Engineer: The target is an XRE family transcriptional regulator from Conexibacter: MFVSNGRTPPSPLARTIRQLRRDRELSQEALANAAGVHPKHLSEIERGNKDPRASTVARLADALGVSIGELYGQPGGDEPGASG

The starting antibody Fv, numbered sequentially along each chain, is: VH: EVQLVQSGAEVKKPGESLKISCKGSGYNFTSFWIGWVRQMPGKGLEWMGIIHPKFGITRYSPSFQGQVTISADKSITTAYLQWSSLKASDTAMYYCARQVNYSAMDYWGQGTLVTVSS VL: DIVMTQTPLSSPVTLGQPASISCRSSQSLQLLFGRNELSWLQQRPGQPPRLLIYDASNRFSGVPDRFSGSGAGTDFTLKISRVEAEDVGVYYCMQNKKEPFTFGGGTKVEIK

Here is the predicted structure of the unmutated complex.
């Protein structure tokens, strides 16, 4: 967790979420809605002002069409054919 | 096994409304997106839009925004494609397909032929 | 919108011979970390499309190994190593990197 007397620098996770959102050409509001999270909460995650819970990270990965591992810089992806 | 079963063929006149359905089974319906694809007679495939059944969130191709409504009823594991006023140019085969978000469309319905003629 | 261009439009092939289908995108389909958001679909006559290849090169479950995908960025290829009678149909590439998702114009494979 990065907390100081002002804004903290974005974490690698925060930068990856922002970059993938931009790669998909999604607004913060569109991604937040797709992930079922509040747009303000997503904005704070991307700015590095909040450390998201594991459940929020999972929802963001799903909405961005990537695995949780990929959000943390690991190769791999979702596989078609899953039953959920 | 994963299956998507669509409602039967429709013959309609211009100006009529229509709602066609896509029922999913064999998987957790609310965990996957459902997309709709149009295929005009003798033509290729066109992505129309997508819905997340858990949250009811829809996104449309700009070509179809305002032309159709995509919806879902998760209690009966069914997605819908709907027109308020059909045009002859809506004559086409319409497919639903399951999609992991931003991934390939892995399972497809059998298609619903919609014919709109005067 | 990302434009997908397929060639050839038609591919008549002698039974047992290979077929090769090209797909080019107007923008890179490469996501962060190198994954390419490109799939290949087969539509047999009178049937719905069916998924063959996802992420440019991964065969979907139940797809015979005579189908292979390759390529990256903007240039992709589907190969059928030995065409069988059941492979007759139209093949489409589809990009799934950004909305609206778009398809190539299709390539008709037929036995001559």
């Amino acid at each position: 967790m990065f907390v100081s007397n002002g804004r903290t620098p974005p974490s690698p996770l925060a930068r990856t979420i922002r970059q993938l959102r931009r790669d998909r050409e999604l607004s913060q509001e569109a991604l937040a809605n797709a992930a079922g999270v509040h747009p303000k909460h997503l904005s704070e995650i991307e700015r590095g002002n909040k450390d998201p819970r594991a459940s929020t990270v999972a929802r963001l990965a799903d909405a961005l069409g990537v695995s949780i591992g990929e959000l943390y810089g690991q190769p791999g992806g979702d596989e078609p054919g899953a039953s959920g | 096994e994963v299956q998507l079963v669509q409602s039967g063929a429709e013959v309609k006149k211009p100006g009529e409304s229509l709602k066609i359905s896509c029922k999913g089974s064999g998987y957790n319906f609310t965990s996957f997106w459902i997309g709709w694809v149009r295929q005009m007679p003798g033509k290729g495939l066109e992505w129309m839009g997508i819905i997340h059944p858990k949250f009811g969130i829809t996104r449309y191709s700009p070509s179809f925004q305002g032309q159709v409504t995509i919806s879902a009823d998760k209690s009966i594991t069914t997605a819908y494609l709907q027109w308020s006023s059909l045009k002859a140019s809506d004559t086409a085969m319409y497919y639903c397909a399951r999609q992991v978000n931003y991934s390939a469309m892995d399972y497809w319905g059998q298609g619903t032929l919609v014919t709109v003629s005067s | 919108d990302i434009v997908m261009t397929q060639t050839p439009l038609s591919s008549p092939v002698t039974l047992g011979q290979p077929a090769s289908i090209s797909c080019r995108s107007s923008q890179s389909l490469q996501l962060l970390f190198g994954r390419n958001e490109l799939s290949w679909l087969q539509q047999r006559p009178g049937q719905p499309p069916r998924l063959l290849i996802y992420d440019a090169s991964n065969r979907f479950s139940g797809v015979p190994d005579r189908f292979s995908g390759s390529g990256a960025g903007t240039d992709f290829t589907l190969k059928i190593s030995r065409v069988e009678a059941e492979d007759v149909g139209v093949y489409y590439c589809m990009q799934n990197k950004k909305e609206p998702f778009t398809f190539g114009g299709g390539t008709k494979v037929e036995i001559k």

Analyst: Every structure and binding outcome here is predicted, not measured.

Engineer: With H: and L: marking the heavy and light chains, and target residues unprefixed, the first candidate has W to H at position H:33 and I to T at position H:57. H:W33 grazes A34 and D62, while H:I57 rests on N33 and A34. True or false: binding changes very little.

Analyst: False; predicted binding improves. Neither new residue holds a steady contact, and although L:L32 gains T16, the contacts offer no clear explanation. This candidate becomes the parent.

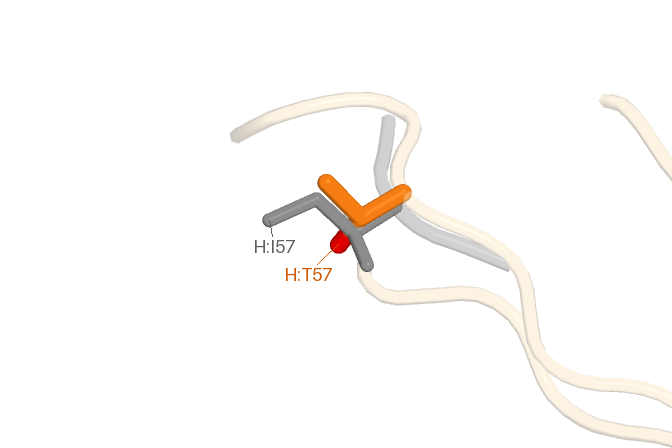
I to T at position H:57, with the old side chain gray, the new orange, and no target residue (blue in other close-ups) near enough to draw. These views use one predicted model apiece and draw its polar contacts as dashes; the text goes by what most predictions agree on, which may be fewer bonds.

Engineer: Next come N to D at position H:101 and F to Y at position L:33. H:N101 hydrogen-bonds to the D62 backbone and touches G65; L:F33 lies against E70. What does this do to binding?

Analyst: It weakens predicted binding. L:Y33 adds a bond to the E70 backbone, but H:D101 trades its bond for a place beside D78, where like charges probably repel.

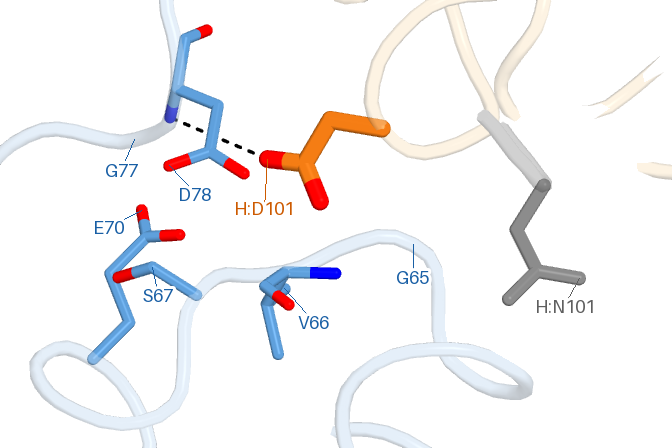
N to D at position H:101, with the target's G65, E70 and D78.

Engineer: Take V to E at position H:100, which skims D78, and N to G at position H:101, which bonds to D62. True or false: binding becomes weaker.

Analyst: True, as modelled. H:E100 brings negative charge near D62, and glycine loses the hydrogen bond. Either could be responsible.

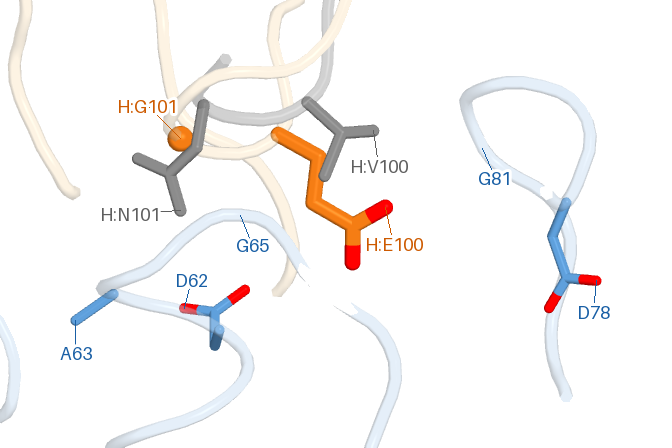
V to E at position H:100 and N to G at position H:101, with the target's D62, A63 and D78.

Engineer: H:Y107 sits against G81. Is binding up, down or flat after Y to L at position H:107?

Analyst: Up, in the prediction, giving a new parent. Leucine has no steady contact, but H:F32 moves from A82 to G81, and L:Y54 and L:F60 reach E79. That rearrangement may outweigh the contacts lost at S83.

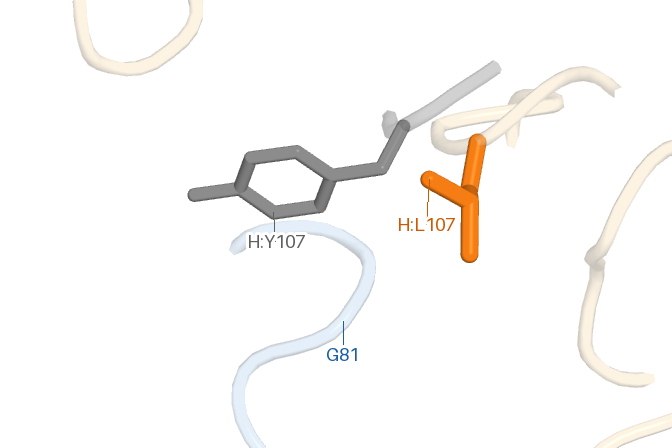
Y to L at position H:107, with the target's G81.

Engineer: Now N to T at position H:28, which brushes G84, and H to S at position H:52, which has no stable contact. True or false: binding stays close to the parent's.

Analyst: False; computed binding improves, and both replacements are kept. The pose shifts, H:T28 bonds to the S83 backbone, and H:S52 and H:H33 both hydrogen-bond to D62, though H:N101 loses its bond there. The small serine may let that carboxylate settle between two donors, but neither replacement is tested alone.

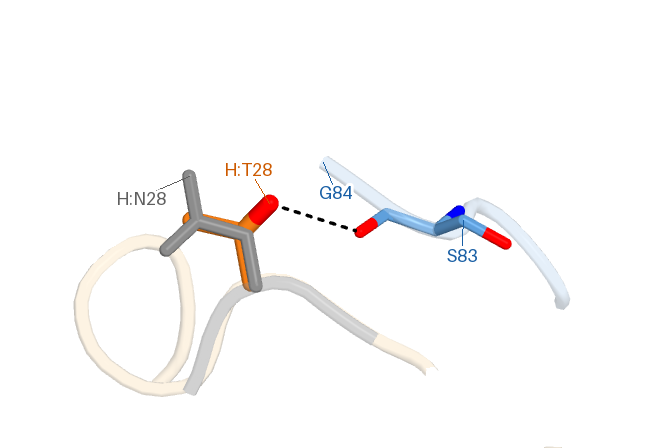
N to T at position H:28, with the target's S83 and G84.

Engineer: L:F33 lies against E70, G73, Q74 and P75, and framework residue L:Y54 against P80. What do F to M at position L:33 and Y to F at position L:54 do?

Analyst: They weaken predicted binding sharply. Methionine only grazes L20 and E70, while L:F54 keeps P80. The lost packing or the missing hydroxyl might matter, but the contacts do not settle it.

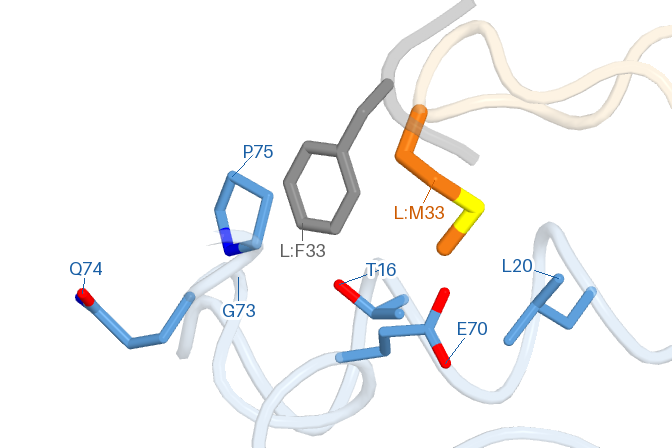
F to M at position L:33, with the target's L20, E70, G73, Q74 and P75.

Engineer: Consider V to T at position H:100, which rests on P80, and F to K at position L:33, removing that same ring. True or false: this makes a weaker binder.

Analyst: False, it is predicted to be stronger, and becomes the parent. Both new residues make only glancing contact, so the ring is evidently dispensable here. The pose shifts: H:Y102 gains R24 and H:N101 bonds to the A63 backbone, while S83 contacts go. The benefit may come from this repositioning.

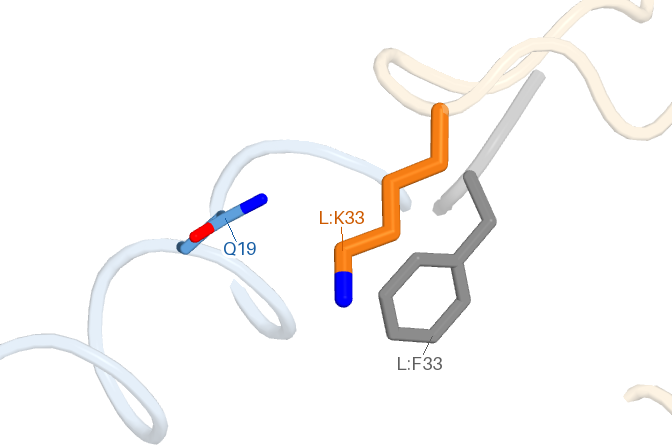
F to K at position L:33, with the target's Q19.

Engineer: H:T57 skims A34 and nearby residues, and L:E37 forms a salt bridge with R24. Up, down or flat after T to S at position H:57 and E to L at position L:37?

Analyst: Far down, as computed. Serine still brushes A34, but leucine cannot pair with R24, and L:L31 and L:N96 also lose that arginine. Disrupting this cluster is the likelier cause.

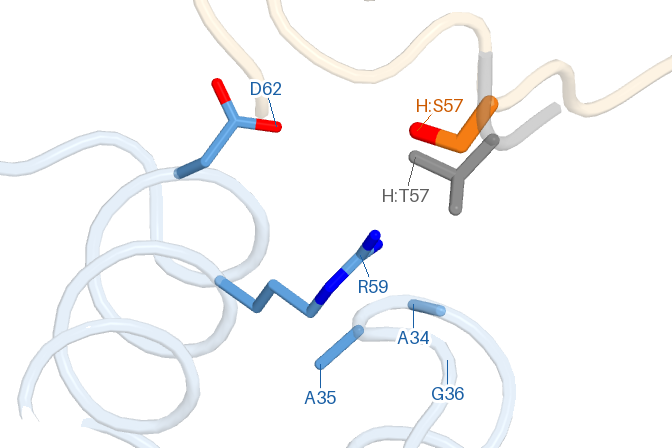
T to S at position H:57, with the target's A34, A35, G36, R59 and D62.

Engineer: Next are F to Y at position H:55, which covers the target's helical A58, R59 and D62, and N to F at position H:101, now bonded to A63. True or false: little changes.

Analyst: False; modelled binding deteriorates. Tyrosine loses A58, and H:F101 touches D62 and A63 without a hydrogen bond. Packing may be a poor substitute for that bond.

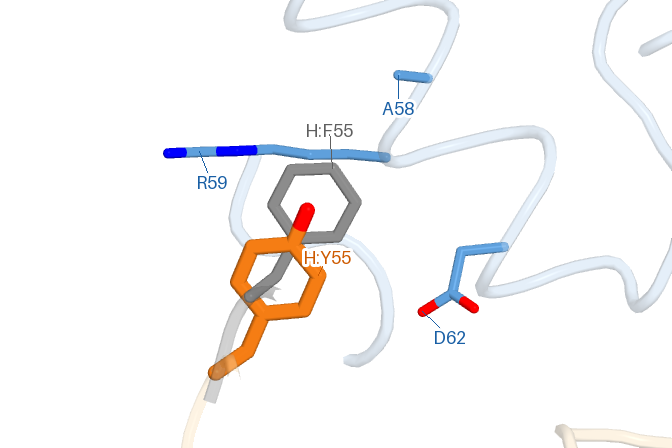
F to Y at position H:55, with the target's A58, R59 and D62.

Engineer: L:Q27 hydrogen-bonds to E25, and L:L31 leans on D23 and R24. What is the effect of Q to Y at position L:27 with L to F at position L:31?

Analyst: Predicted binding weakens. Tyrosine keeps the E25 bond and phenylalanine adds L20 and V66, yet H:H33 and H:S52 lose their bonds to D62. H:N101 picks up D62, apparently without making up the loss.

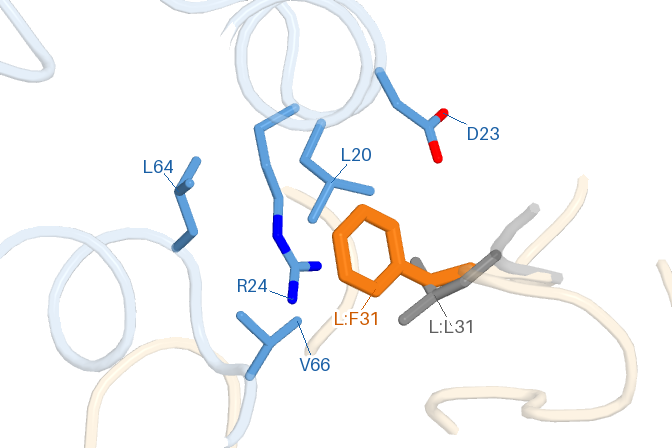
L to F at position L:31, with the target's L20, D23, R24 and V66.

Engineer: Take N to M at position H:101 and E to L at position L:37, the partners of A63 and R24 respectively. True or false: binding becomes weaker.

Analyst: True, by prediction. Methionine merely skims A63, L64 and G65, and leucine has no lasting contact. Losing the hydrogen bond and salt bridge probably accounts for it.

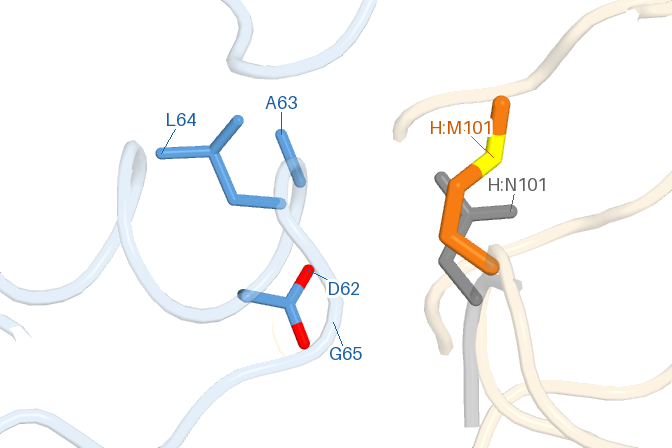
N to M at position H:101, with the target's D62, A63, L64 and G65.

Engineer: At those same partners of A63 and R24, suppose N to W at position H:101 and E to Q at position L:37. Up, down or flat?

Analyst: Steeply down, in the model. Tryptophan lies against A34 and A63, while glutamine, H:Y102 and L:N96 all lack contact with R24. Glutamine has glutamate's size without its charge, which may matter, though tryptophan could also explain the drop.

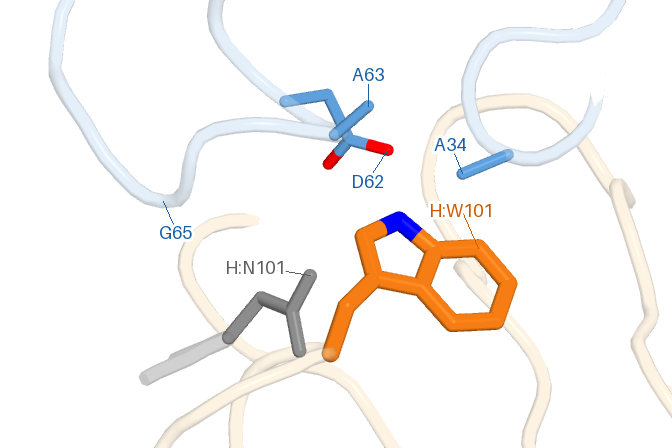
N to W at position H:101, with the target's A34, D62, A63 and G65.

Engineer: Now T to H at position H:57, lightly touching the A34 region, and D to W at position H:106, which meets P80 and bonds to the G81 backbone. True or false: binding hardly moves.

Analyst: False; predicted binding deteriorates. Histidine gains hydrogen bonds to the target's A34 and R59, but the G81 bond goes, and L:L51, L:Y54 and L:F60 all lose P80. The bulky tryptophan probably displaces that loop.

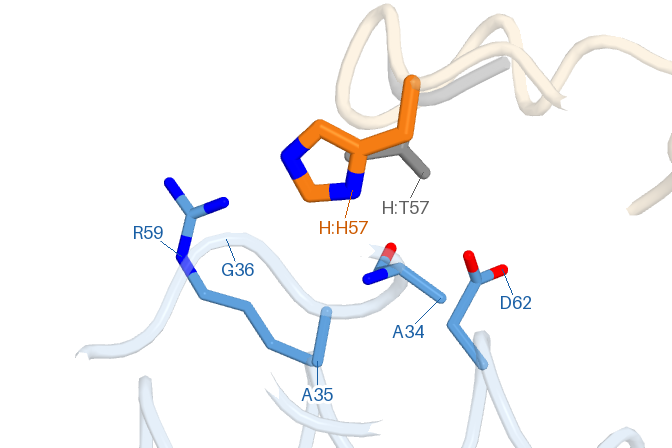
T to H at position H:57, with the target's A34, A35 and R59.

Engineer: H:Y102 presses against R24 and L64, and L:N96 bonds to R24 through its own backbone. What do Y to S at position H:102 and N to E at position L:96 do?

Analyst: They weaken computed binding. The backbone bond survives, but serine only grazes G65, and L:E37 loses its packing against R24. The ring may help hold that arginine in place.

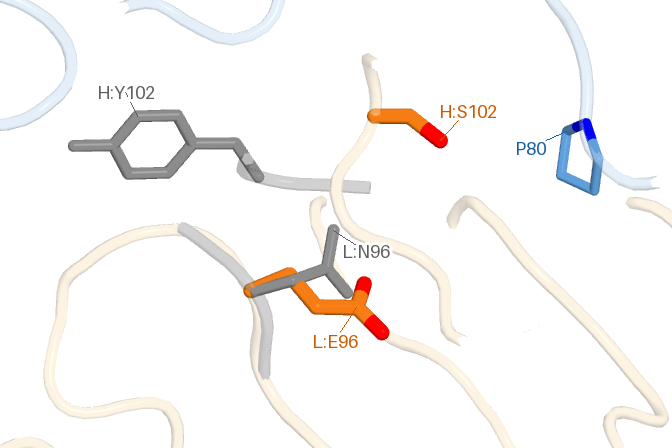
Y to S at position H:102 and N to E at position L:96, with the target's P80.

Engineer: True or false: N to W at position H:101 alone, replacing the partner of the A63 backbone, makes a weaker binder.

Analyst: True; it is predicted to be much weaker. Tryptophan touches A63 without the hydrogen bond, and other contacts hold. This suggests the site suits a compact amide.

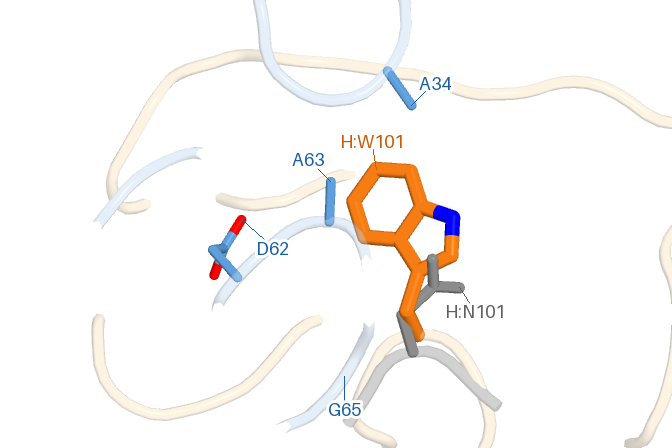
N to W at position H:101, with the target's A34, D62, A63 and G65.

Engineer: L:E37 both lies against R24 and pairs with its charge. Up, down or flat after E to D at position L:37?

Analyst: Flat, as predicted, so the parent stays. The shorter aspartate loses the packing but keeps the salt bridge, suggesting that charge matters more than length.

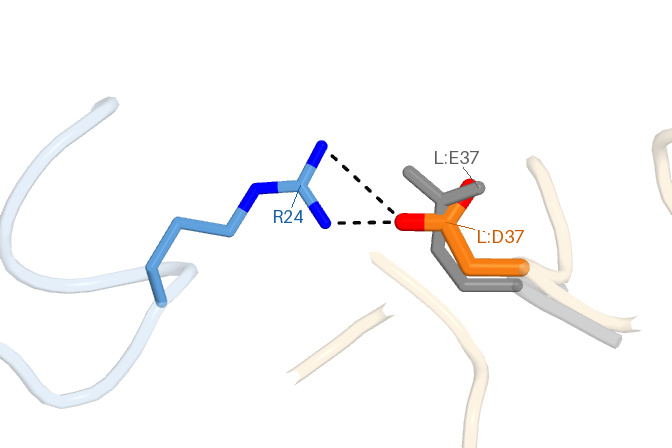
E to D at position L:37, with the target's R24.

Engineer: Which design ranks highest overall?

Analyst: The current parent, predicted to bind far better than the start. It carries H:T28, H:H33, H:S52, H:T57, H:T100, H:L107 and L:K33: VH: EVQLVQSGAEVKKPGESLKISCKGSGYTFTSFHIGWVRQMPGKGLEWMGIISPKFGTTRYSPSFQGQVTISADKSITTAYLQWSSLKASDTAMYYCARQTNYSAMDLWGQGTLVTVSS VL: DIVMTQTPLSSPVTLGQPASISCRSSQSLQLLKGRNELSWLQQRPGQPPRLLIYDASNRFSGVPDRFSGSGAGTDFTLKISRVEAEDVGVYYCMQNKKEPFTFGGGTKVEIK

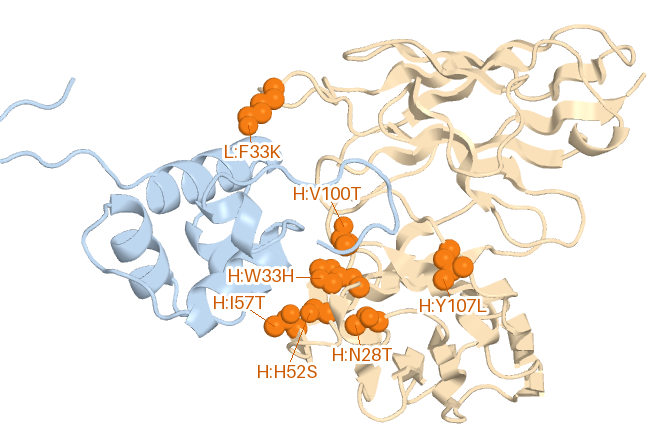
The final complex, with the target pale blue, the binder pale orange and side chains that differ from the start as orange spheres.

Engineer: What does this target want from a binder?

Analyst: The predictions favor an acid at L:37 to pair with R24, supported by H:Y102, L:L31 and the L:96 backbone, while L:K97 and L:K98 meet E25. Along the helix bearing D62 and A63, they favor hydrogen-bond donors: histidine at H:33, serine at H:52 and asparagine at H:101, with H:F55 packed alongside. The loop at P80 and G81 is held by H:D106 and the hydrophobic side chains of L:L51, L:Y54 and L:F60.

They argue against a neutral residue at L:37, acids at H:100 or H:101, bulk at H:101 or H:106, and removing the ring at H:102. Most of those warnings rest on paired replacements, so the firmest is against tryptophan at H:101.